Scientist: The target is a NusB/RsmB/TIM44 domain-containing protein from unclassified Alphaproteobacteria: MVGSGQLNKDITLARISSIQGLYELEICGADDSKTMFDIINHRYEDNLDPKDTLPDKGMLGILIEGVSSNKSELDRIVSLCLDGDKSIQNIDILLLIILRAGVYELTSLNTPKPVVIDEYVKVTKSFYLGKEGGFVNGVLDKIGSNLPSIKEKFSVSG

The starting binder is a nanobody, numbered sequentially along its chain: QVQLVESGGGLVQPGGSLRLSCAASGSISSFFLVGWYRQAPGEQRESVASMFATGLTNYADSVKGRFTISRDNAKNTVALQMNSLKPEDTAVYYCHAASSEDLIEYHYWGQGTQVTVSS

Predicted structure:
């Protein structure tokens, strides 16, 4: 059926907003269930322009809590598919967070690989003007292509 | 190497306004992210406002609707317009920028400017 002709802009915005929130948590260095609670429940409750789409709150909460709770396993999965001299320790923190969220969707939410790639390239382009989208595409494609092997070796829970 | 220098802080009465400015020694257009953080005595540093090179912004709930971040590429500055100031806004405010080189993220911080909101 033809539900919407668009890719659920409120879900796409939830992805973007969750990356912003996760990045804030990472930069501030706070363990902070209070900050996470505020991001999930309050930061995006309204817009000044009533025509603007708001992020989907369900998806926002799922991504922020799921990625935060599974950082170690998500990082191990990302590490398997980084090429050359790239590592978890030397990659942009924001790109790593984007990759964590993409991997979480692939492994724990079972979002189809083409959707994950398309969406997280869009997410990357919301933050970067350069070639970072191609990097995200390549890593998520490699992870998605090896997904059965990855799921056997790692447990990532929602 | 890259230096960020804040200005515009000071003492202001509640309800007043201040405009903070941050001058960069390198081109501001080379940063994928610019922003403002603040730290009050005894508290953790917190994000106040940020702006990505794409124009995407984010504000802390406590300042949303009162503060506005902007860039001026011609003047090579980042600004924070602070309206309707409250005593709770009293803090040292830091300019922040981030660049990405070969997919490695570099962060730069100013030395800070004091904002005091008091009658």
């Amino acid at each position: 059926m033809v539900g919407s002709g668009q890719l659920n802009k409120d879900i796409t915005l939830a992805r973007i907003s969750s990356i912003q929130g996760l990045y804030e948590l990472e930069i501030c260095g706070a363990d902070d269930s209070k900050t996470m609670f505020d991001i999930i429940n309050h930061r995006y409750e309204d817009n000044l322009d009533p025509k603007d789409t708001l992020p989907d709150k369900g998806m926002l909460g799922i991504l922020i809590e799921g990625v935060s709770s599974n950082k170690s396993e998500l990082d191990r999965i990302v590490s398997l598919c980084l090429d050359g001299d790239k590592s978890i320790q030397n990659i942009d923190i924001l790109l790593l967070i984007i990759l964590r969220a993409g991997v979480y969707e692939l492994t724990s939410l079972n979002t189809p690989k083409p959707v994950v790639i398309d969406e997280y390239v869009k997410v990357t382009k919301s933050f970067y003007l350069g070639k970072e989208g191609g990097f995200v595409n390549g890593v998520l494609d490699k992870i998605g292509s090896n997904l059965p092997s990855i799921k056997e070796k790692f447990s990532v829970s929602g | 190497q890259v230096q960020l220098v804040e200005s515009g802080g000071g003492l202001v009465q509640p309800g007043g306004s201040l405009r903070l400015s941050c001058a960069a020694s390198g081109s501001i257009s080379s940063f994928f992210l610019v922003g403002w953080y603040r730290q009050a005595p005894g508290e953790q540093r917190e994000s106040v406002a940020s702006m990505f090179a794409t124009g995407l912004t984010n504000y802390a709930d406590s300042v949303k609707g009162r503060f506005t971040i902007s860039r001026d590429n011609a003047k090579n500055t980042v600004a924070l317009q602070m309206n309707s100031l409250k005593p709770e806004d009293t803090a040292v405010y830091y300019c922040h920028a981030a660049s990405s080189e070969d997919l490695i993220e570099y962060h730069y911080w100013g030395q800070g400017t004091q904002v005091t909101v008091s009658s």

Where does it sit?

Colleague: On a mostly helical target surface, where Y23, L94, F127 and Y128 offer hydrophobic packing beside charged K86, D92 and E132. All structures and outcomes here come from computation, not experiment.

Scientist: Binder F52 touches target Y23, L94 and F127, while binder T54 hydrogen-bonds to the target's S126 backbone. Would F52M+T54S tighten or loosen the grip?

Colleague: Loosen it greatly, by prediction. No reliable pose emerges. Losing a ring and a methyl group may cost packing, but their effects cannot be separated.

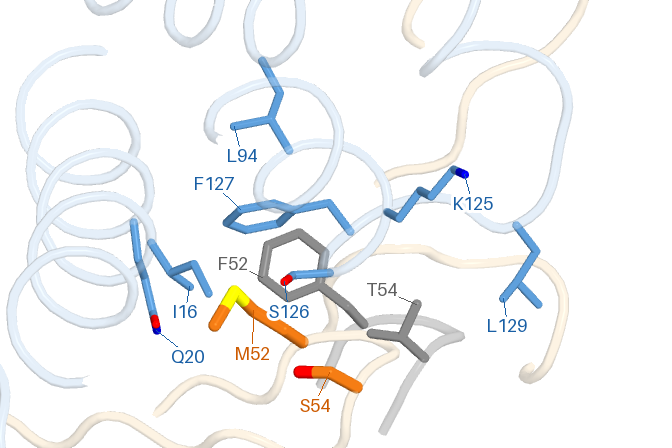
F52M+T54S near target L94, S126 and F127, with old side chains gray, new ones orange and target residues blue. Only one of the repeated predictions is pictured each time, with dashes for its possible hydrogen bonds; the text goes by what most predictions agree on, which may be fewer bonds.

Scientist: Binder T54 also touches target F127 and L129, and binder L103 lies against target K86, L95 and F135. How does T54M+L103E alter the interaction?

Colleague: The predicted interaction is sharply diminished, with no trustworthy structure. Putting a charge against hydrophobic residues or removing threonine's hydroxyl could be responsible.

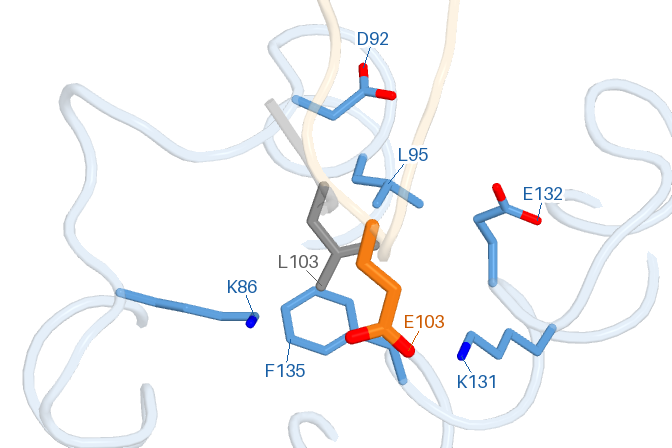
L103E beside target K86, L95 and F135.

Scientist: Binder E105 hydrogen-bonds to target Y23 and sits close to target D92. Should F52L+E105D, which also removes the ring against target F127, bind worse than the running best?

Colleague: Yes, it is expected to bind far worse than the starting design. The pose is uncertain, though both smaller side chains might fall short of their partners.

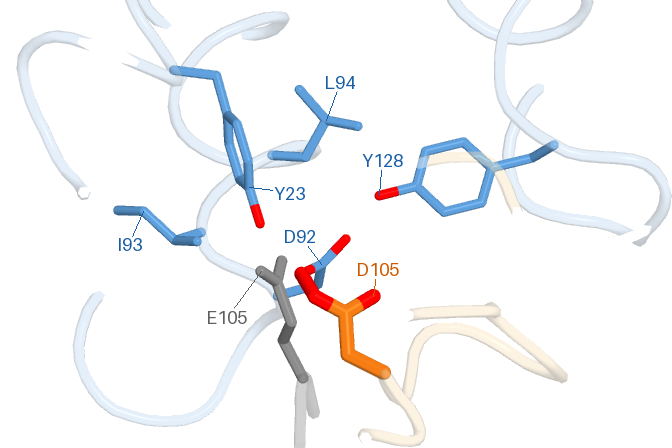
E105D beside target Y23, D92 and I93.

Scientist: Suppose E105R alone replaces that glutamate near target D92. Would this become a poorer binder?

Colleague: No, a far better one in the prediction, and it becomes the running best. Binder R105 keeps the hydrogen bond to target Y23 and forms a salt bridge with D92, so turning repulsion into attraction probably helps. The pose shifts, letting the binder's T57 backbone bond to target Q20 and R43.

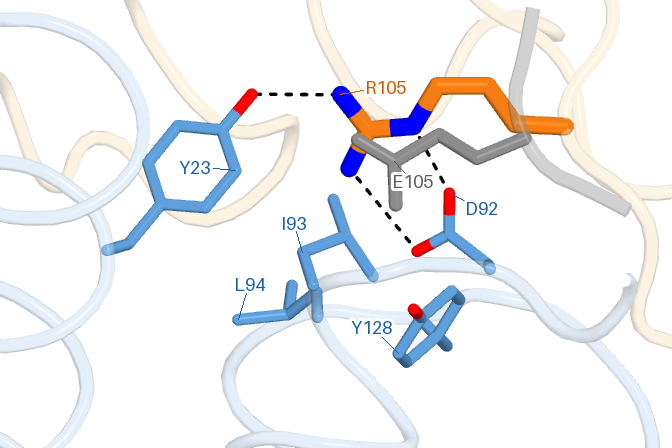
E105R beside target Y23, D92 and L94.

Scientist: Binder F32 now rests on target Y128 and L129. How does F32Y compare with the running best?

Colleague: Its predicted affinity falls far short. The tyrosine hydrogen-bonds to target D92, but the pose moves, separating binder F52 from target Y23 and breaking binder T57's backbone bonds. Those contacts alone do not settle the cause.

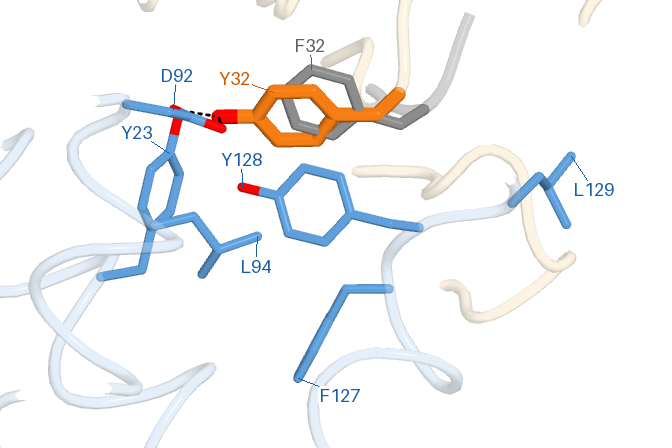
F32Y among target D92, L94 and Y128.

Scientist: Binder L33 leans on target Y23. What would you expect from L33I?

Colleague: Expect weaker binding. Isoleucine only grazes Y23, perhaps because branching closer to the backbone suits this pose less well.

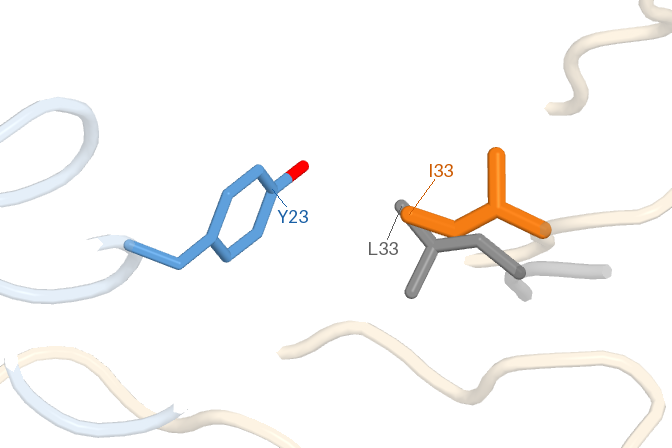
L33I beside target Y23.

Scientist: Binder R105 engages target Y23 and D92. Would R105N tighten or loosen the grip?

Colleague: Loosen it considerably, as modelled. Asparagine hydrogen-bonds to D92, but the salt bridge and Y23 contact disappear as the pose shifts. This version of the binder seems to depend on arginine's charge and reach.

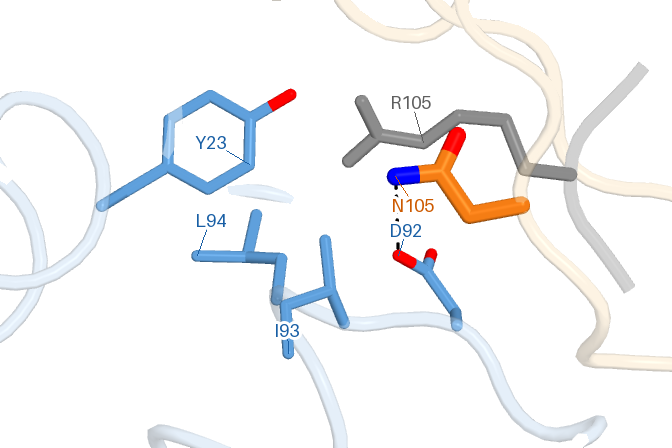
R105N near target Y23 and D92.

Scientist: Binder S30 just brushes target L129. How does S30G+R105I, again replacing the arginine paired with target D92, alter the interaction?

Colleague: The computed interaction is greatly diminished, without a dependable pose. Isoleucine cannot form a salt bridge, and glycine may also loosen the binder's CDR1 loop.

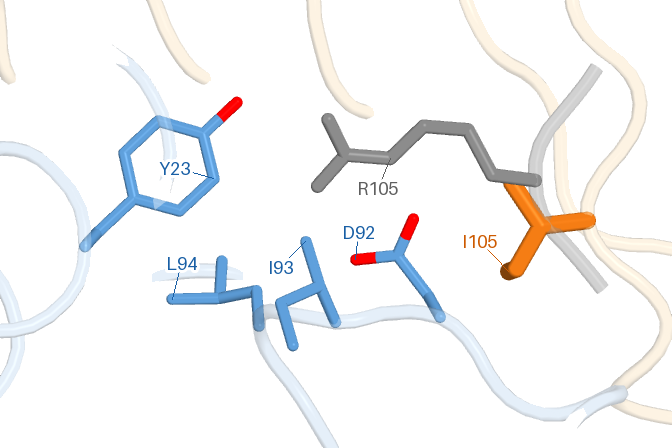
R105I near target Y23, D92 and I93.

Scientist: Binder S100 touches target Y128 and hydrogen-bonds to E132. Should S100P bind worse than the running best?

Colleague: Yes, it is predicted to. Proline keeps the Y128 contact but loses the E132 bond. Its lack of a hydrogen-bond donor probably matters beside that carboxylate.

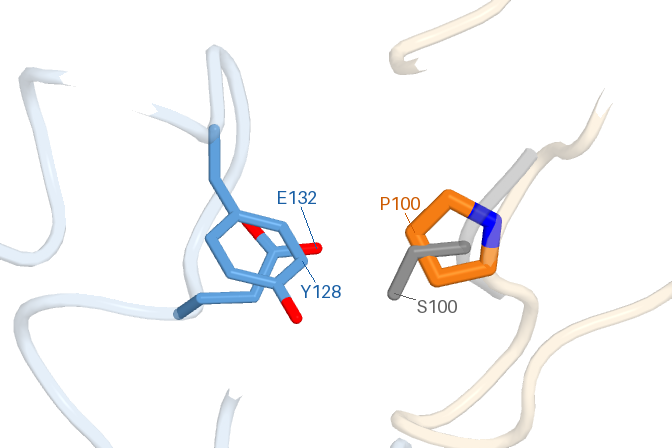
S100P beside target Y128 and E132.

Scientist: Binder L33 and L56 touch target Y23 and F127, respectively. Suppose L33Y+L56Y were present. Would the binder be poorer?

Colleague: Yes, much poorer by prediction, with no convincing placement. Either bulky ring might crowd the aromatic residue it faces.

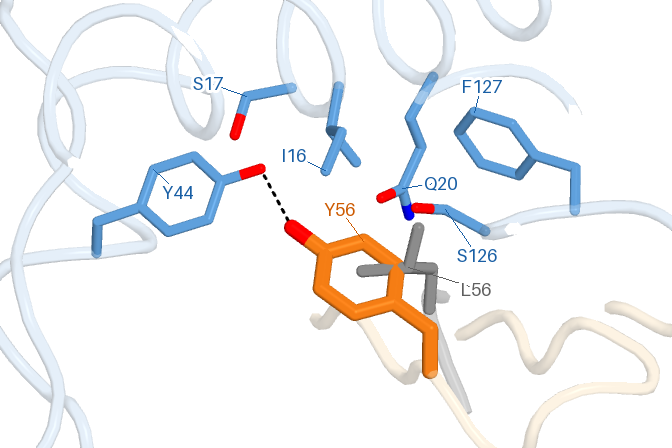
L56Y near target I16, Q20 and F127.

Scientist: Binder F52 contacts target Y23, L94 and F127, and binder D102 forms a salt bridge with target K86. How does F52M+D102Q compare with the running best?

Colleague: It falls far short in computed affinity, and its pose is unresolved. Giving up the ring, the charge or both could explain that.

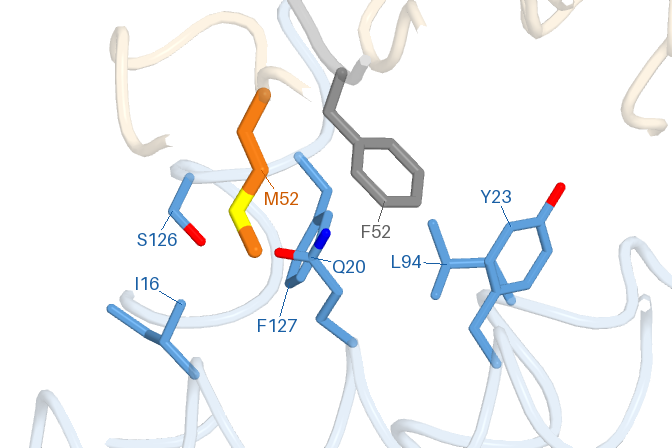
F52M among target Y23, L94 and F127.

Scientist: Binder S30 hardly reaches target L129, while binder N58 rests against target E24. What would you expect from S30R+N58A?

Colleague: Expect much weaker binding. No reliable complex emerges, so the contacts offer no clear explanation.

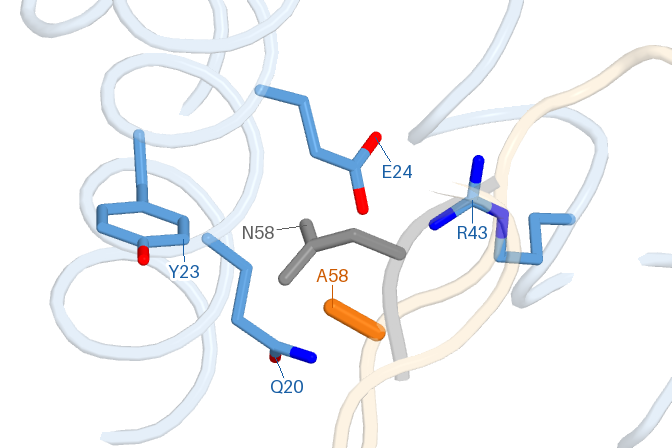
N58A near target Q20, E24 and R43.

Scientist: Binder D102 pairs with target K86 but also lies near the target's acidic D85. Would D102S tighten or loosen the grip?

Colleague: Loosen it markedly, the prediction says. Serine scarcely reaches K86, and binder T57 and Y59 lose backbone bonds to target R43 and E24. The salt bridge apparently outweighs the nearby repulsion.

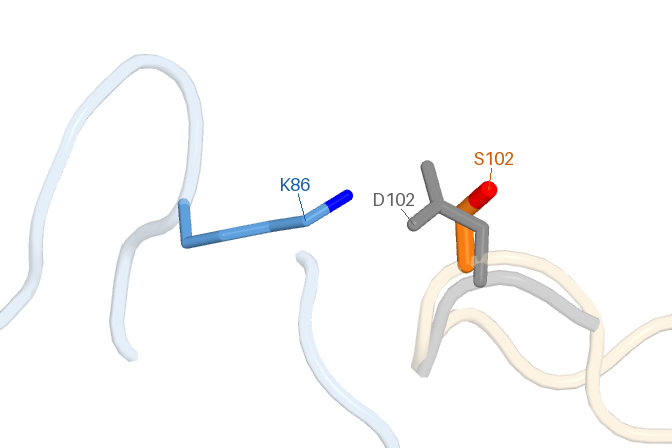
D102S beside target K86.

Scientist: Binder S30 skims target L129, and binder L56 lies on target F127. How does S30I+L56N alter the interaction?

Colleague: The modelled interaction is severely diminished, leaving the pose uncertain. Polar asparagine may suit F127 poorly, though this round isolates neither replacement.

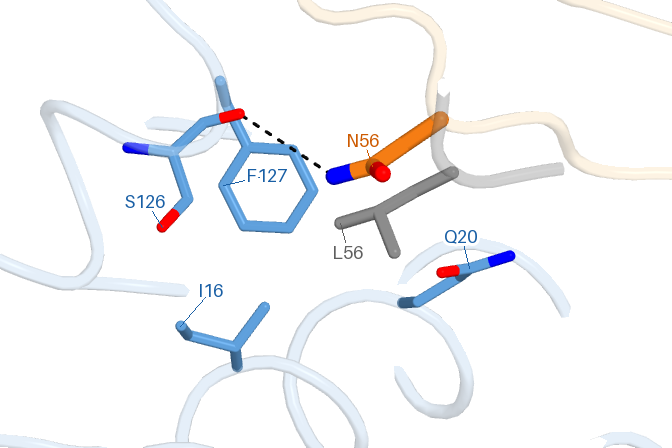
L56N near target Q20, S126 and F127.

Scientist: Binder F32 touches target Y128 and L129, and binder L33 touches target Y23. Should F32Y+L33I bind worse than the running best, still E105R alone?

Colleague: No, it is predicted to bind far better, and both replacements carry forward. Binder Y32 hydrogen-bonds to target D92 and contacts L94 and Y128, while binder I33 now sits against target Y23. The pose shifts, bringing binder Y37 onto target I27 and C28. Each replacement loses alone, so isoleucine may fit the pose that tyrosine encourages.

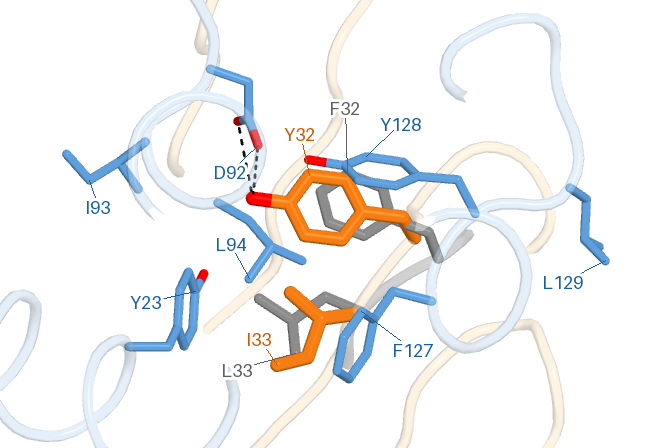
F32Y+L33I among target Y23, D92, L94 and Y128.

Scientist: Binder T54 still bonds to the target's S126 backbone, while binder D102 now hardly meets target K86. Suppose T54V+D102Y were present. Would the binder be poorer?

Colleague: Yes, far poorer as computed, with no credible pose. Valine resembles threonine in shape but lacks its hydroxyl, which may matter, as may tyrosine's bulk.

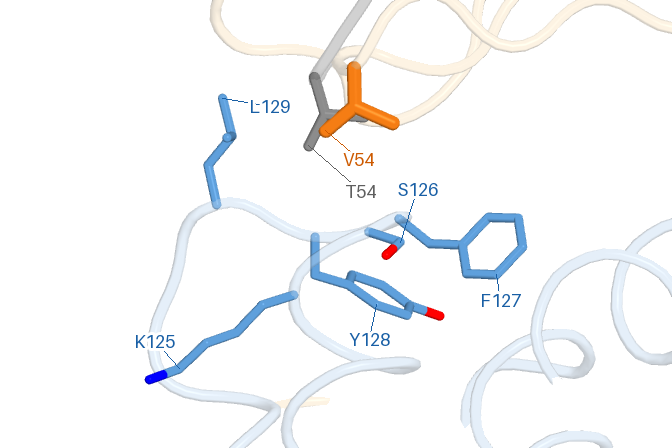
T54V beside target S126, F127 and L129.

Scientist: Binder S100 touches target D92 and bonds to E132. Binder R105 now bonds to the target backbone at I88, N90 and I91. How does S100T+R105G compare with the running best?

Colleague: It comes out ahead in predicted affinity and is kept. Threonine preserves serine's contacts, while glycine makes little contact. Binder H107 gains a hydrogen bond to target D92, and binder D102 regains its salt bridge with target K86. Arginine has no salt bridge to lose in this pose, so the CDR3 loop may be free to resettle, but neither replacement earns sole credit.

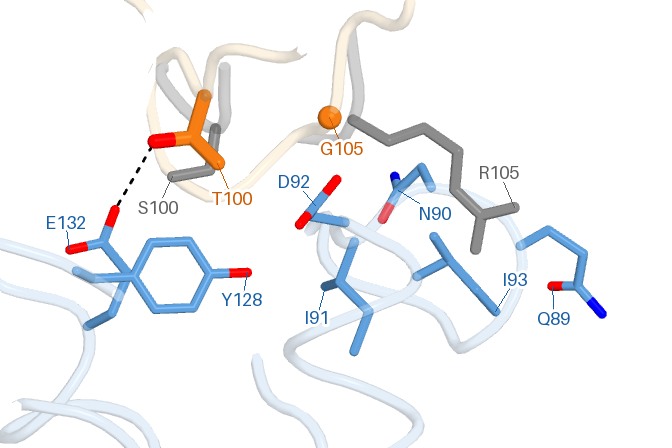
S100T+R105G near target N90, I91, D92 and E132.

Scientist: Which design is best overall?

Colleague: Relative to the start it carries F32Y+L33I+S100T+E105G, and its predicted binding is far better: QVQLVESGGGLVQPGGSLRLSCAASGSISSFYIVGWYRQAPGEQRESVASMFATGLTNYADSVKGRFTISRDNAKNTVALQMNSLKPEDTAVYYCHAASTEDLIGYHYWGQGTQVTVSS

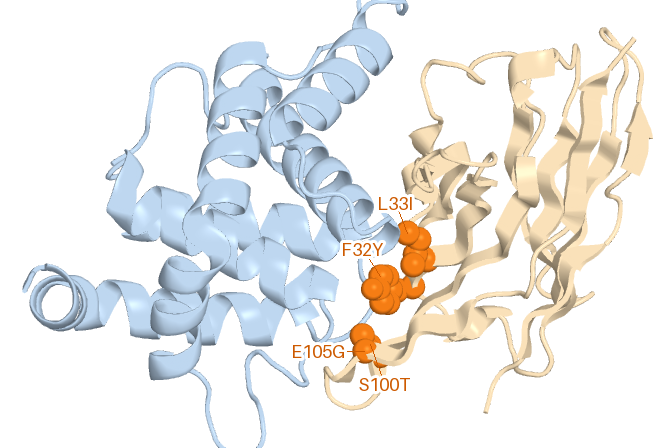
The final complex, with the target pale blue, the binder pale orange and side chains that differ from the start as orange spheres.

Scientist: What does this target want from a binder?

Colleague: The predictions favor hydrophobic side chains on its nonpolar patches: binder F52 and L56 against target F127, and binder L103 against target L95 and F135. Binder T54 adds a hydroxyl for the target's S126 backbone. The evidence for those positions comes only from paired replacements.

They also favor partners for the target's charges: binder Y32 and H107 donating hydrogen bonds to target D92, a small hydroxyl-bearing residue at binder position 100 for target E132, and acidic binder D102 for target K86. Binder Y32 is favored together with I33, which meets target Y23.

They disfavor either half of that pair alone, proline at binder position 100, losing the charge at 102, and an acid at 105 facing target D92. What suits position 105 appears to depend on the pose: arginine where it can pair with D92, and glycine, alongside binder T100, once Y32 and I33 are in place.